Nanobody design against a DUF2007 domain-containing protein

The site on this target, a DUF2007 domain-containing protein from Alphaproteobacteria, poses a problem of mixed chemistry. Its helices display valine, phenylalanine, alanine and leucine alongside hydroxyl, amide and charged groups. A binder has to cover the nonpolar surface while leaving the polar groups with partners, either its own atoms or water. The structures and outcomes described here are all computed predictions, and none is a laboratory measurement.

Target sequence: MIAIIKTNNPVTMSFARSVLQDSDIGFFMADVNASILEGSVGAILIRLMIIDEDEADARKALIAAGLEKELEPPSK

Starting nanobody (VHH): QVQLQESGGGLVQAGGSLRLSCAASGNTSSINIMGWYRQAPGKEREFVAGISSVGSYYADSVKGRFTISRDNAKNTVYLQMNSLKPEDTAVYYCAALDTSINESYWGQGTQVTVSS

Co-folded model of the target and the binder:
């Protein structure tokens, strides 16, 4: 599992989810432990998680939908 | 600064249709994505439909019934809602996203009520 997007923006997250659904790519939402763990005043981040094997297809679909700047760096 | 104003809400019988409009004003040149959300009483706000320069996307609950469209010359997005059900009753919100700075903007909402 990898995080393809991490964001506190509900518009970004919901649009990204709709793109993955349209592409038949499985995903789930991971919790926001980072803000709780450190007690920071920052916004709560949610991780959009996919399986490693789907990374290339998911990145392609999200870039085509206009979300390139929102993507986490590629995993290697 | 971006301001969004929804219109077109109202009361309609089940099976009916409504068309919502959302006009964007202000500094709109960097808005990449626009969309519609809804919130029924006692529920969380949920995604309905979104549109970018490359396509439109829908929640499963509205696919085949709702159509999102955009008039770039007017900076306006529309939601055509057909075959309405009582379950579609909610306040509908327009949203806009500037993906370059990850900032979103919201309208004040318009009430849609579908009676059985």
């Amino acid at each position: 599992m990898i995080a393809i997007i991490k964001t506190n923006n509900p518009v970004t997250m919901s649009f990204a989810r709709s793109v993955l659904q349209d592409s038949d790519i499985g995903f789930f939402m991971a919790d926001v432990n980072a803000s709780i763990l450190e007690g920071s005043v920052g916004a709560i981040l949610i991780r959009l998680m996919i399986i490693d094997e789907d990374e290339a297809d998911a990145r392609k679909a999200l870039i085509a939908a206009g979300l390139e700047k929102e993507l986490e760096p590629p995993s290697k | 600064q971006v301001q969004l104003q929804e219109s077109g809400g109202g009361l309609v019988q089940a099976g009916g249709s409504l068309r919502l409009s959302c006009a964007a004003s202000g500094n709109t040149s960097s808005i990449n994505i626009m969309g519609w959300y809804r919130q029924a009483p006692g529920k969380e706000r949920e995604f309905v439909a979104g549109i970018s320069s490359v396509g439109s996307y829908y929640a499963d609950s509205v696919k085949g019934r709702f159509t999102i469209s955009r008039d770039n010359a007017k900076n306006t997005v529309y939601l055509q809602m057909n075959s309405l059900k009582p379950e579609d009753t909610a306040v509908y919100y327009c949203a806009a996203l500037d993906t370059s700075i990850n900032e979103s903007y919201w309208g004040q909402g318009t009430q849609v009520t579908v009676s059985s």

Residues are numbered sequentially along each chain, without an antibody numbering scheme. In the starting design, the binder's CDR1 loop puts Ile33 against target Phe15 and Leu67, while CDR2 gathers Ser52, Val54 and Tyr57 around target Ala65. CDR3 meets target Val11 through Leu97 and Ser104 and makes hydrogen bonds through Asn102. From the framework, Tyr37 and Phe47 touch target Ser14, and Trp106 touches target Val11. Each mutant is made from, and compared with, the current lead, meaning the best design so far.

The first edit, S100T, adds a methyl group to a CDR3 serine that only grazes target Lys69. Predicted binding is about the same, and the starting design remains the current lead. Thr100 makes equally slight contact with the lysine, so the methyl probably has little to act on.

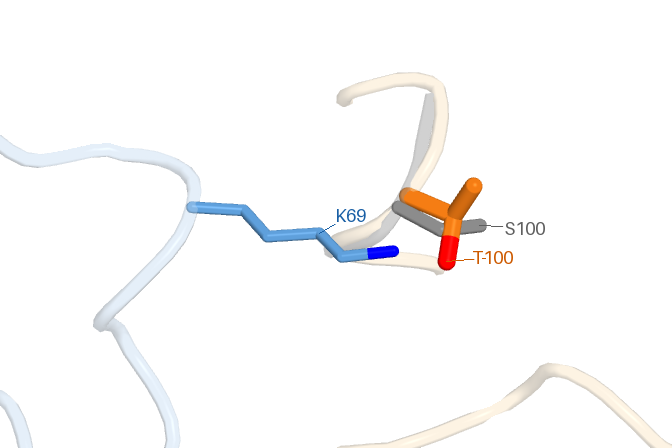
S100T beside target Lys69, with the old side chain in gray, the new one in orange and target residues in blue. Only one of the repeated predictions is pictured each time, with dashes for its possible hydrogen bonds; the text counts only contacts that most of the models share.

N102D changes a CDR3 asparagine that hydrogen-bonds to target Thr7 and Thr12, bonds through its own backbone to target Asn9, and rests against target Glu70. The mutant is expected to be a far stronger binder and becomes the current lead. Asp102 keeps those interactions and adds packing against Asn9. A plausible reason for the gain is that a carboxylate accepts hydrogen bonds from threonine hydroxyls more strongly than an amide does, enough to outweigh the like charge of nearby Glu70.

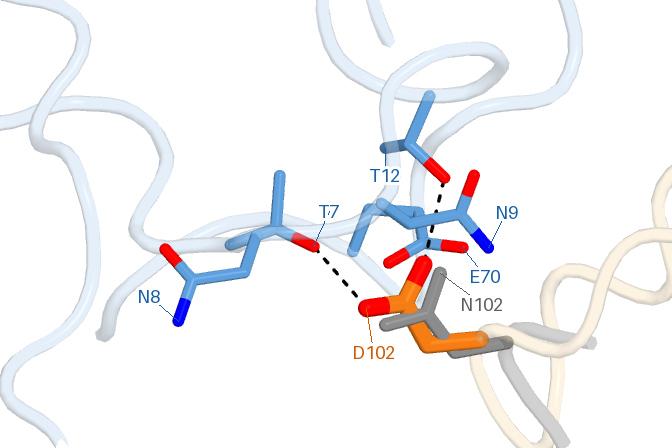
N102D with target Thr7, Asn9, Thr12 and Glu70.

T99Y puts an aromatic ring in place of a CDR3 threonine lying against target Glu70. The edit is predicted to weaken binding greatly and is dropped. The nanobody can no longer be placed reliably on the target, so there are no new contacts to read. The ring may be too large for this part of the loop.

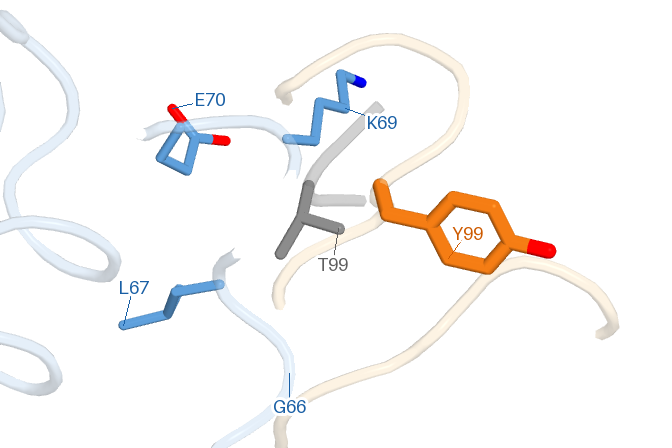
T99Y with target Gly66, Leu67, Lys69 and Glu70.

The next mutant combines I33F, T99D and D102K. In the current lead, Ile33 touches target Phe15 and Leu67, Thr99 touches target Glu70, and Asp102 bonds to target Thr7, Asn9 and Thr12. The combination is predicted to bind far worse and is discarded. Phe33 trades Leu67 for target Val11, Asp99 brings negative charge close to Glu70, and Lys102 gives up the aspartate's hydrogen bonds for one to the backbone of target Lys69. Binder Ser52 also loses its bond to target Ala65. Losing the Asp102 network is a likely cause, though the edits cannot be judged separately.

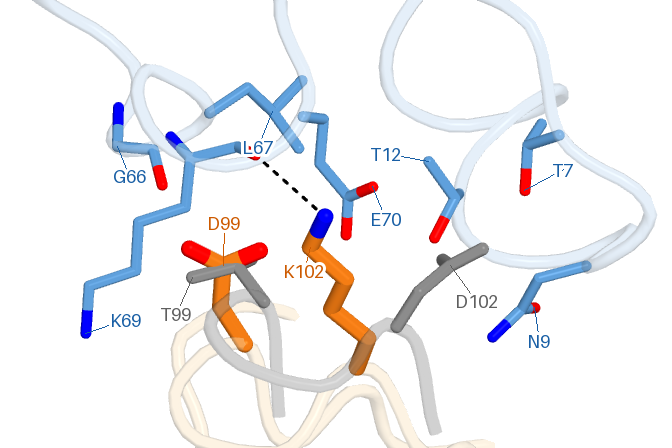
D102K and T99D with target Thr7, Asn9, Thr12, Lys69 and Glu70.

S53D adds a charge at a CDR2 serine that has no lasting contact with the target. Binding is expected to be essentially unchanged, and the current lead stands. Asp53 finds no steady partner either, and presumably stays in water.

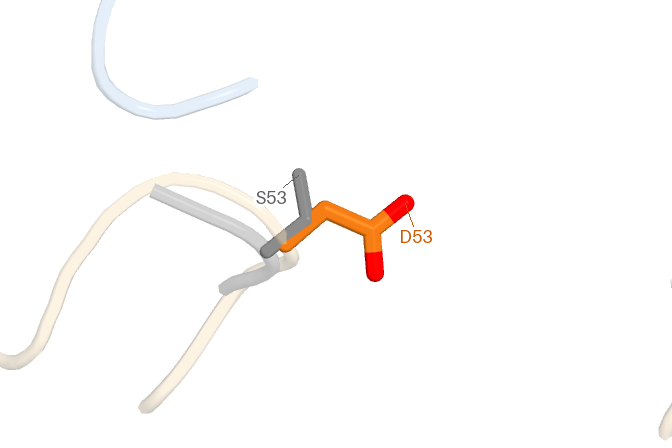
S53D, with no target residue near enough to draw.

Y57R replaces a CDR2 tyrosine that spreads across target Phe15, Ser18, Val19, Asp22 and Ala65. This mutant is expected to be a much weaker binder, so the tyrosine stays. No dependable structure of the complex emerges. Arginine could in principle pair with Asp22, but a flexible, charged chain is probably a poor substitute for a flat ring over this largely nonpolar patch.

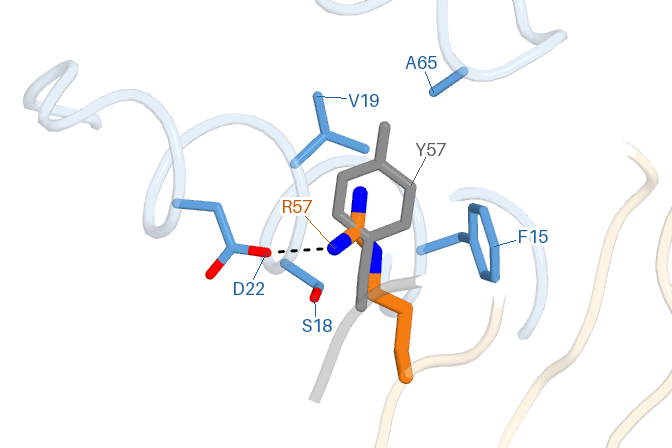
Y57R with target Phe15, Ser18, Val19, Asp22 and Ala65.

S100W enlarges binder Ser100, which in the current lead rests against target Lys69. It is predicted to weaken binding sharply and is not kept. Trp100 still touches the lysine, while binder Asp102 gains a hydrogen bond to target Asn9 and binder Ala95 loses contact with target Val11. These small shifts do not explain so large a drop, though the indole may disturb the shape of CDR3.

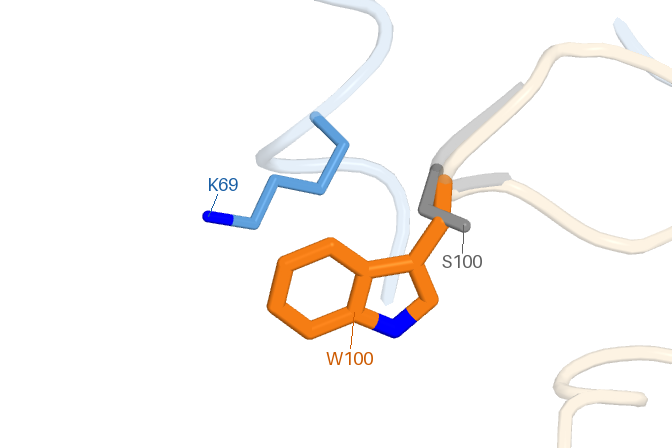
S100W beside target Lys69.

A95L lengthens the alanine at the base of CDR3, whose methyl group touches target Val11. The mutant is predicted to bind far worse, and alanine is retained. Its position on the target is uncertain. Binder Tyr37, Leu97 and Trp106 already crowd around Val11, so there may be no room for leucine.

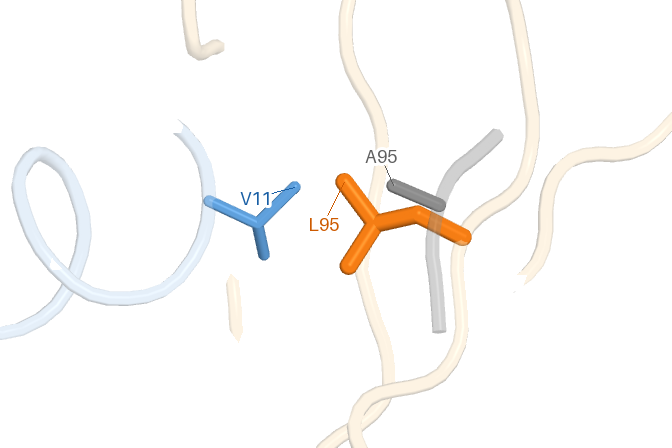
A95L beside target Val11.

S52N, L97N and T99S come together. Binder Ser52 hydrogen-bonds to the backbone of target Ala65, Leu97 lies on target Val11 and Thr12, and Thr99 meets target Glu70. The mutant is predicted to bind about as well as the current lead and does not replace it. Asn52 keeps the backbone bond and reaches target Phe15, Asn97 stays on Val11 and hydrogen-bonds to Thr12, and Ser99 has no steady contact. Elsewhere, binder Lys63 forms a salt bridge with target Asp22, while some nonpolar contacts lapse, including that of binder Ile33 with target Leu67. Gains and losses may roughly cancel.

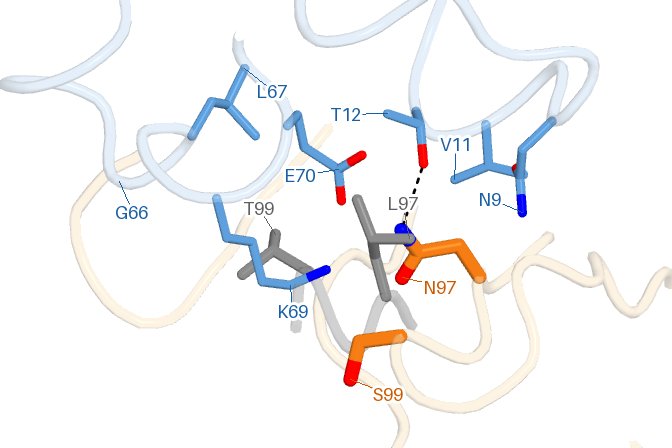
L97N and T99S with target Val11, Thr12, Glu70 and their neighbors.

Another mutant joins I33M, S52N and S100M. The old residues contact target Phe15 and Leu67, the backbone of target Ala65, and target Lys69, respectively. Together the edits are predicted to weaken binding greatly, and none is carried forward. All those contacts survive, and Met33 even adds target Gly66, so the contacts do not account for the result. Because Asn52 is tolerated in the previous combination, suspicion falls on the flexible methionines, but neither is tested alone.

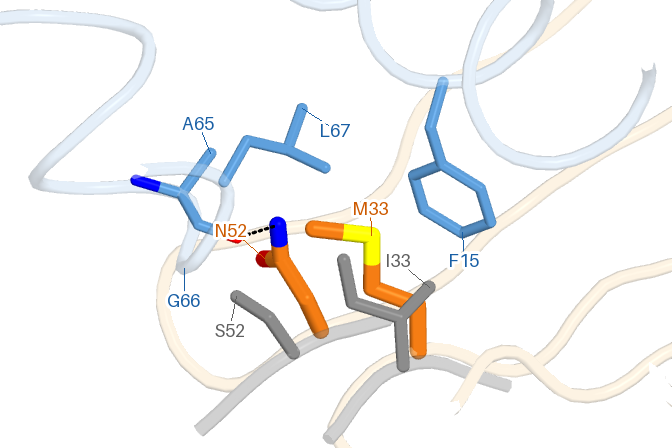
I33M and S52N with target Phe15, Ala65, Gly66 and Leu67.

I33W, T99F and D102L introduce large nonpolar side chains where the binder touches target Phe15 and Leu67, rests on target Glu70, and bonds to target Thr7, Asn9 and Thr12. The result is expected to be a far weaker binder and is set aside. It has no trustworthy bound arrangement. Leucine cannot make the side-chain hydrogen bonds of Asp102, and Phe99 resembles the unfavorable Tyr99, so more than one edit may contribute.

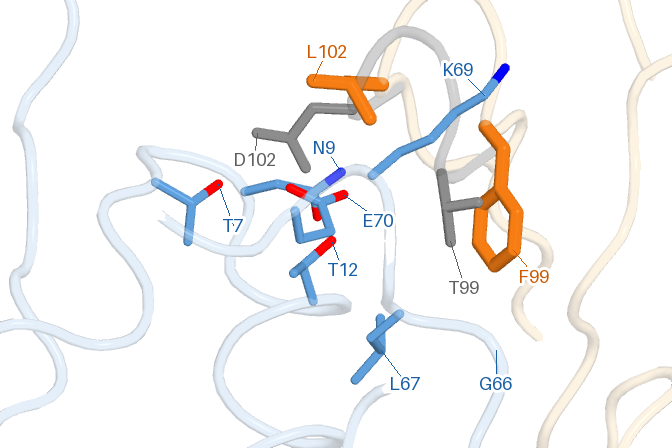
D102L and T99F with target Thr7, Asn9, Thr12, Lys69 and Glu70.

I51R, V54L and S56A all fall in CDR2. Ile51 only brushes target Phe15, Val54 lies against target Ala64 and Ala65, and Ser56 has no steady partner on the target. This mutant is predicted to bind better and becomes the current lead, carrying these edits along with N102D. Arg51 still only brushes Phe15, Leu54 touches Ala64 alone, and Ala56 remains out of steady contact. The contacts offer no clear reason for the gain, and no single edit can be credited.

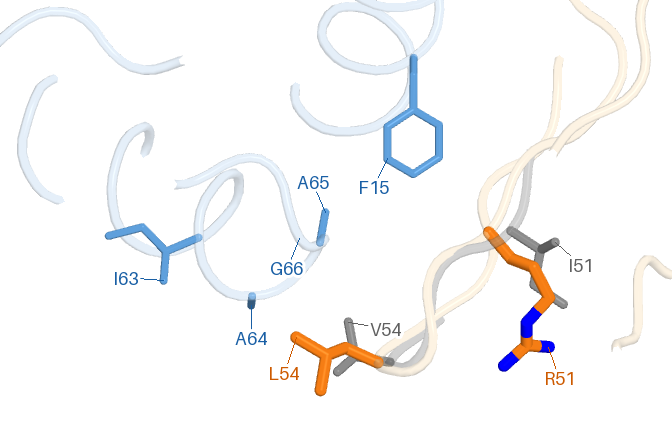
V54L and I51R with target Phe15, Ile63, Ala64, Ala65 and Gly66.

S52F replaces the binder serine that hydrogen-bonds to the backbone of target Ala65. The edit is predicted to weaken binding by a wide margin and is rejected. Phe52 loses that bond and lies against target Phe15, Val19 and Ala65. Some contacts appear elsewhere, including a backbone bond from binder Ser53 to Ala65, but binder Tyr57 comes off Phe15, and binder Tyr37 and Leu97 no longer pack against target Val11. The ring seems to win its contacts at the expense of the existing fit.

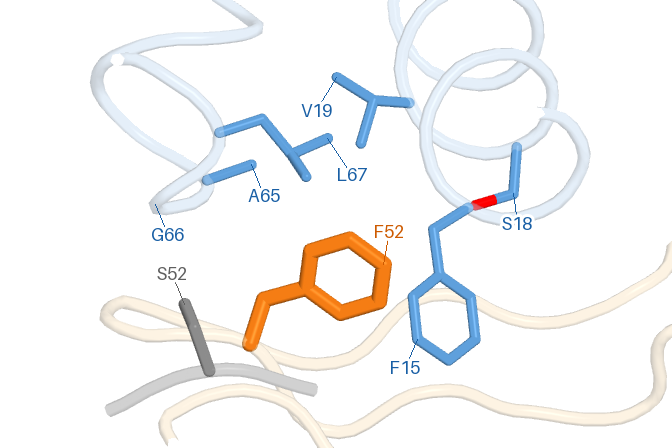
S52F with target Phe15, Val19, Ala65 and their neighbors.

S52I puts a branched aliphatic side chain in place of the same serine, the partner of the target's Ala65 backbone. This mutant is also predicted to bind far worse, so Ser52 stays. Ile52 touches target Phe15 and Ala65 without the hydrogen bond, and binder Leu54 loses target Ala64. Taken with the phenylalanine and asparagine variants, this suggests that a compact hydrogen-bonding group matters more here than added nonpolar contact.

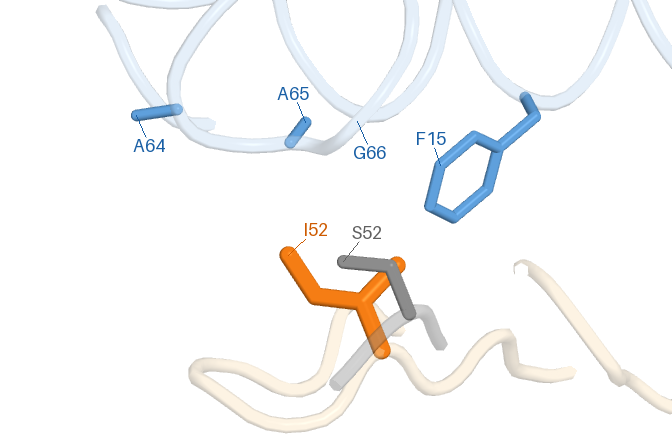
S52I with target Phe15, Ala64, Ala65 and Gly66.

G50D, E103G and S104P alter both CDR2 and CDR3. Gly50 makes glancing contact with target Phe15, as Glu103 does with target Asn9, while Ser104 hydrogen-bonds to Asn9 and touches target Val11. The mutant is expected to be a much weaker binder, leaving the current lead in place. Its complex cannot be modelled with confidence. A charge beside Phe15, the loss of the serine hydroxyl, or a loop backbone reshaped by glycine and proline could each be responsible.

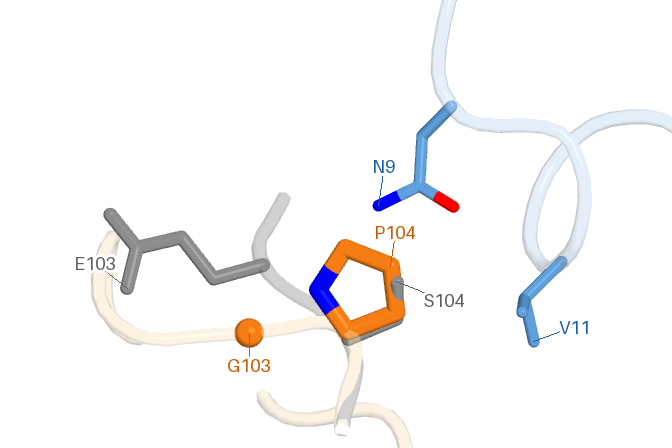
S104P and E103G, laid onto the earlier design's pose, with target Asn9 and Val11.

T99W returns to the CDR3 threonine that sits against target Glu70. It is predicted to weaken binding severely and is not adopted. Trp99 touches target Lys69 instead. Although binder Leu54 and Lys63 gain contacts, binder Asp102 loses its hydrogen bond to target Thr7, and the framework loses some packing on target Val11 and Phe15. As with tyrosine, bulk at this position probably pushes the binder out of its preferred fit.

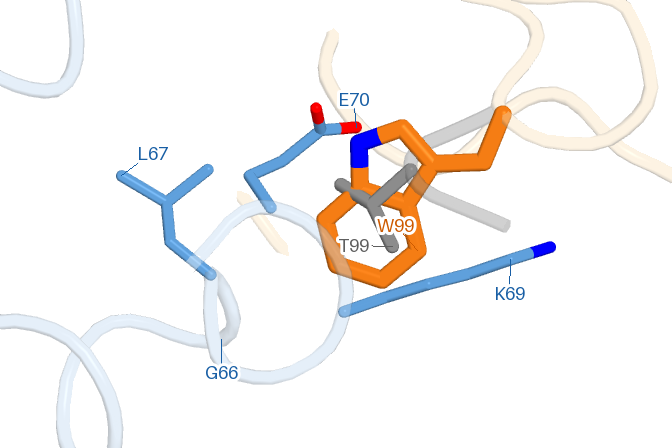
T99W with target Gly66, Leu67, Lys69 and Glu70.

Y57L, L97Q and D102Y change the binder's ring over target Phe15 and Val19, its leucine on target Val11 and Thr12, and its aspartate bonded to target Thr7, Asn9 and Thr12. The mutant is predicted to bind far worse and is discarded. No reliable placement is found for it. Removing both the broad aromatic contact and the carboxylate probably costs too much, though each edit's share is unknown.

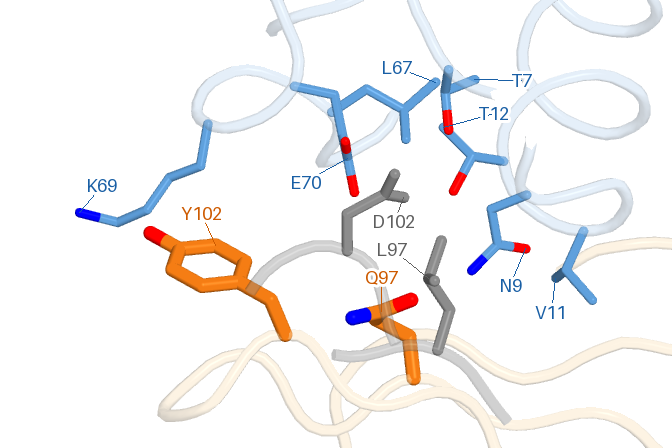
D102Y and L97Q, laid onto the earlier design's pose, with target Thr7, Asn9, Val11, Thr12 and Glu70.

The best design overall carries I51R, V54L, S56A and N102D. It is expected to be a far stronger binder than the starting nanobody, and its interface is predicted with confidence.

Final sequence: QVQLQESGGGLVQAGGSLRLSCAASGNTSSINIMGWYRQAPGKEREFVAGRSSLGAYYADSVKGRFTISRDNAKNTVYLQMNSLKPEDTAVYYCAALDTSIDESYWGQGTQVTVSS

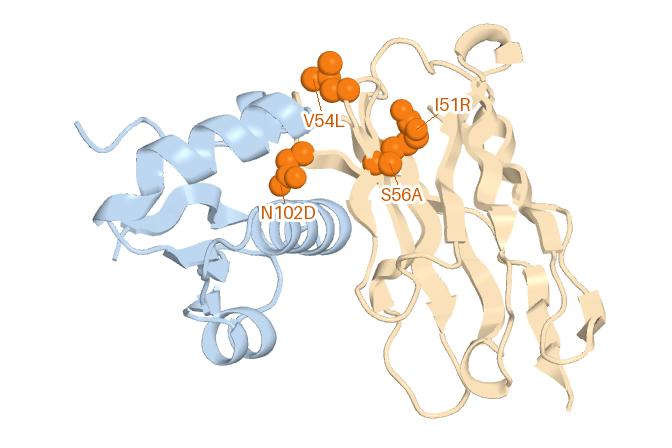
The whole final complex, with the target in pale blue, the binder in pale orange and side chains that differ from the start as orange spheres.

The predictions favor a binder that fits closely over target Val11 and Phe15 and supplies compact polar partners around them. The clearest preference is for aspartate at binder position 102, bonded to target Thr7, Asn9 and Thr12 despite nearby Glu70. Binder position 57 favors tyrosine's broad ring, and position 52 a small hydrogen-bond donor for the backbone of target Ala65. Around target Val11, a small Ala95 fits among binder Tyr37, Leu97, Ser104 and Trp106, while binder Ile33 and Phe47 cover target Phe15. Of these, only Ala95 is tested alone. The binder's Arg51, Leu54 and Ala56 are favored as a set.

The changes to avoid are aromatic bulk at binder positions 99 and 100, leucine at 95, large nonpolar side chains at 52 and arginine at 57. Modest edits at the margin, such as S53D and S100T, make little predicted difference. Added contact alone is a poor guide on this target, because larger side chains often gain it while established packing and hydrogen bonds are lost.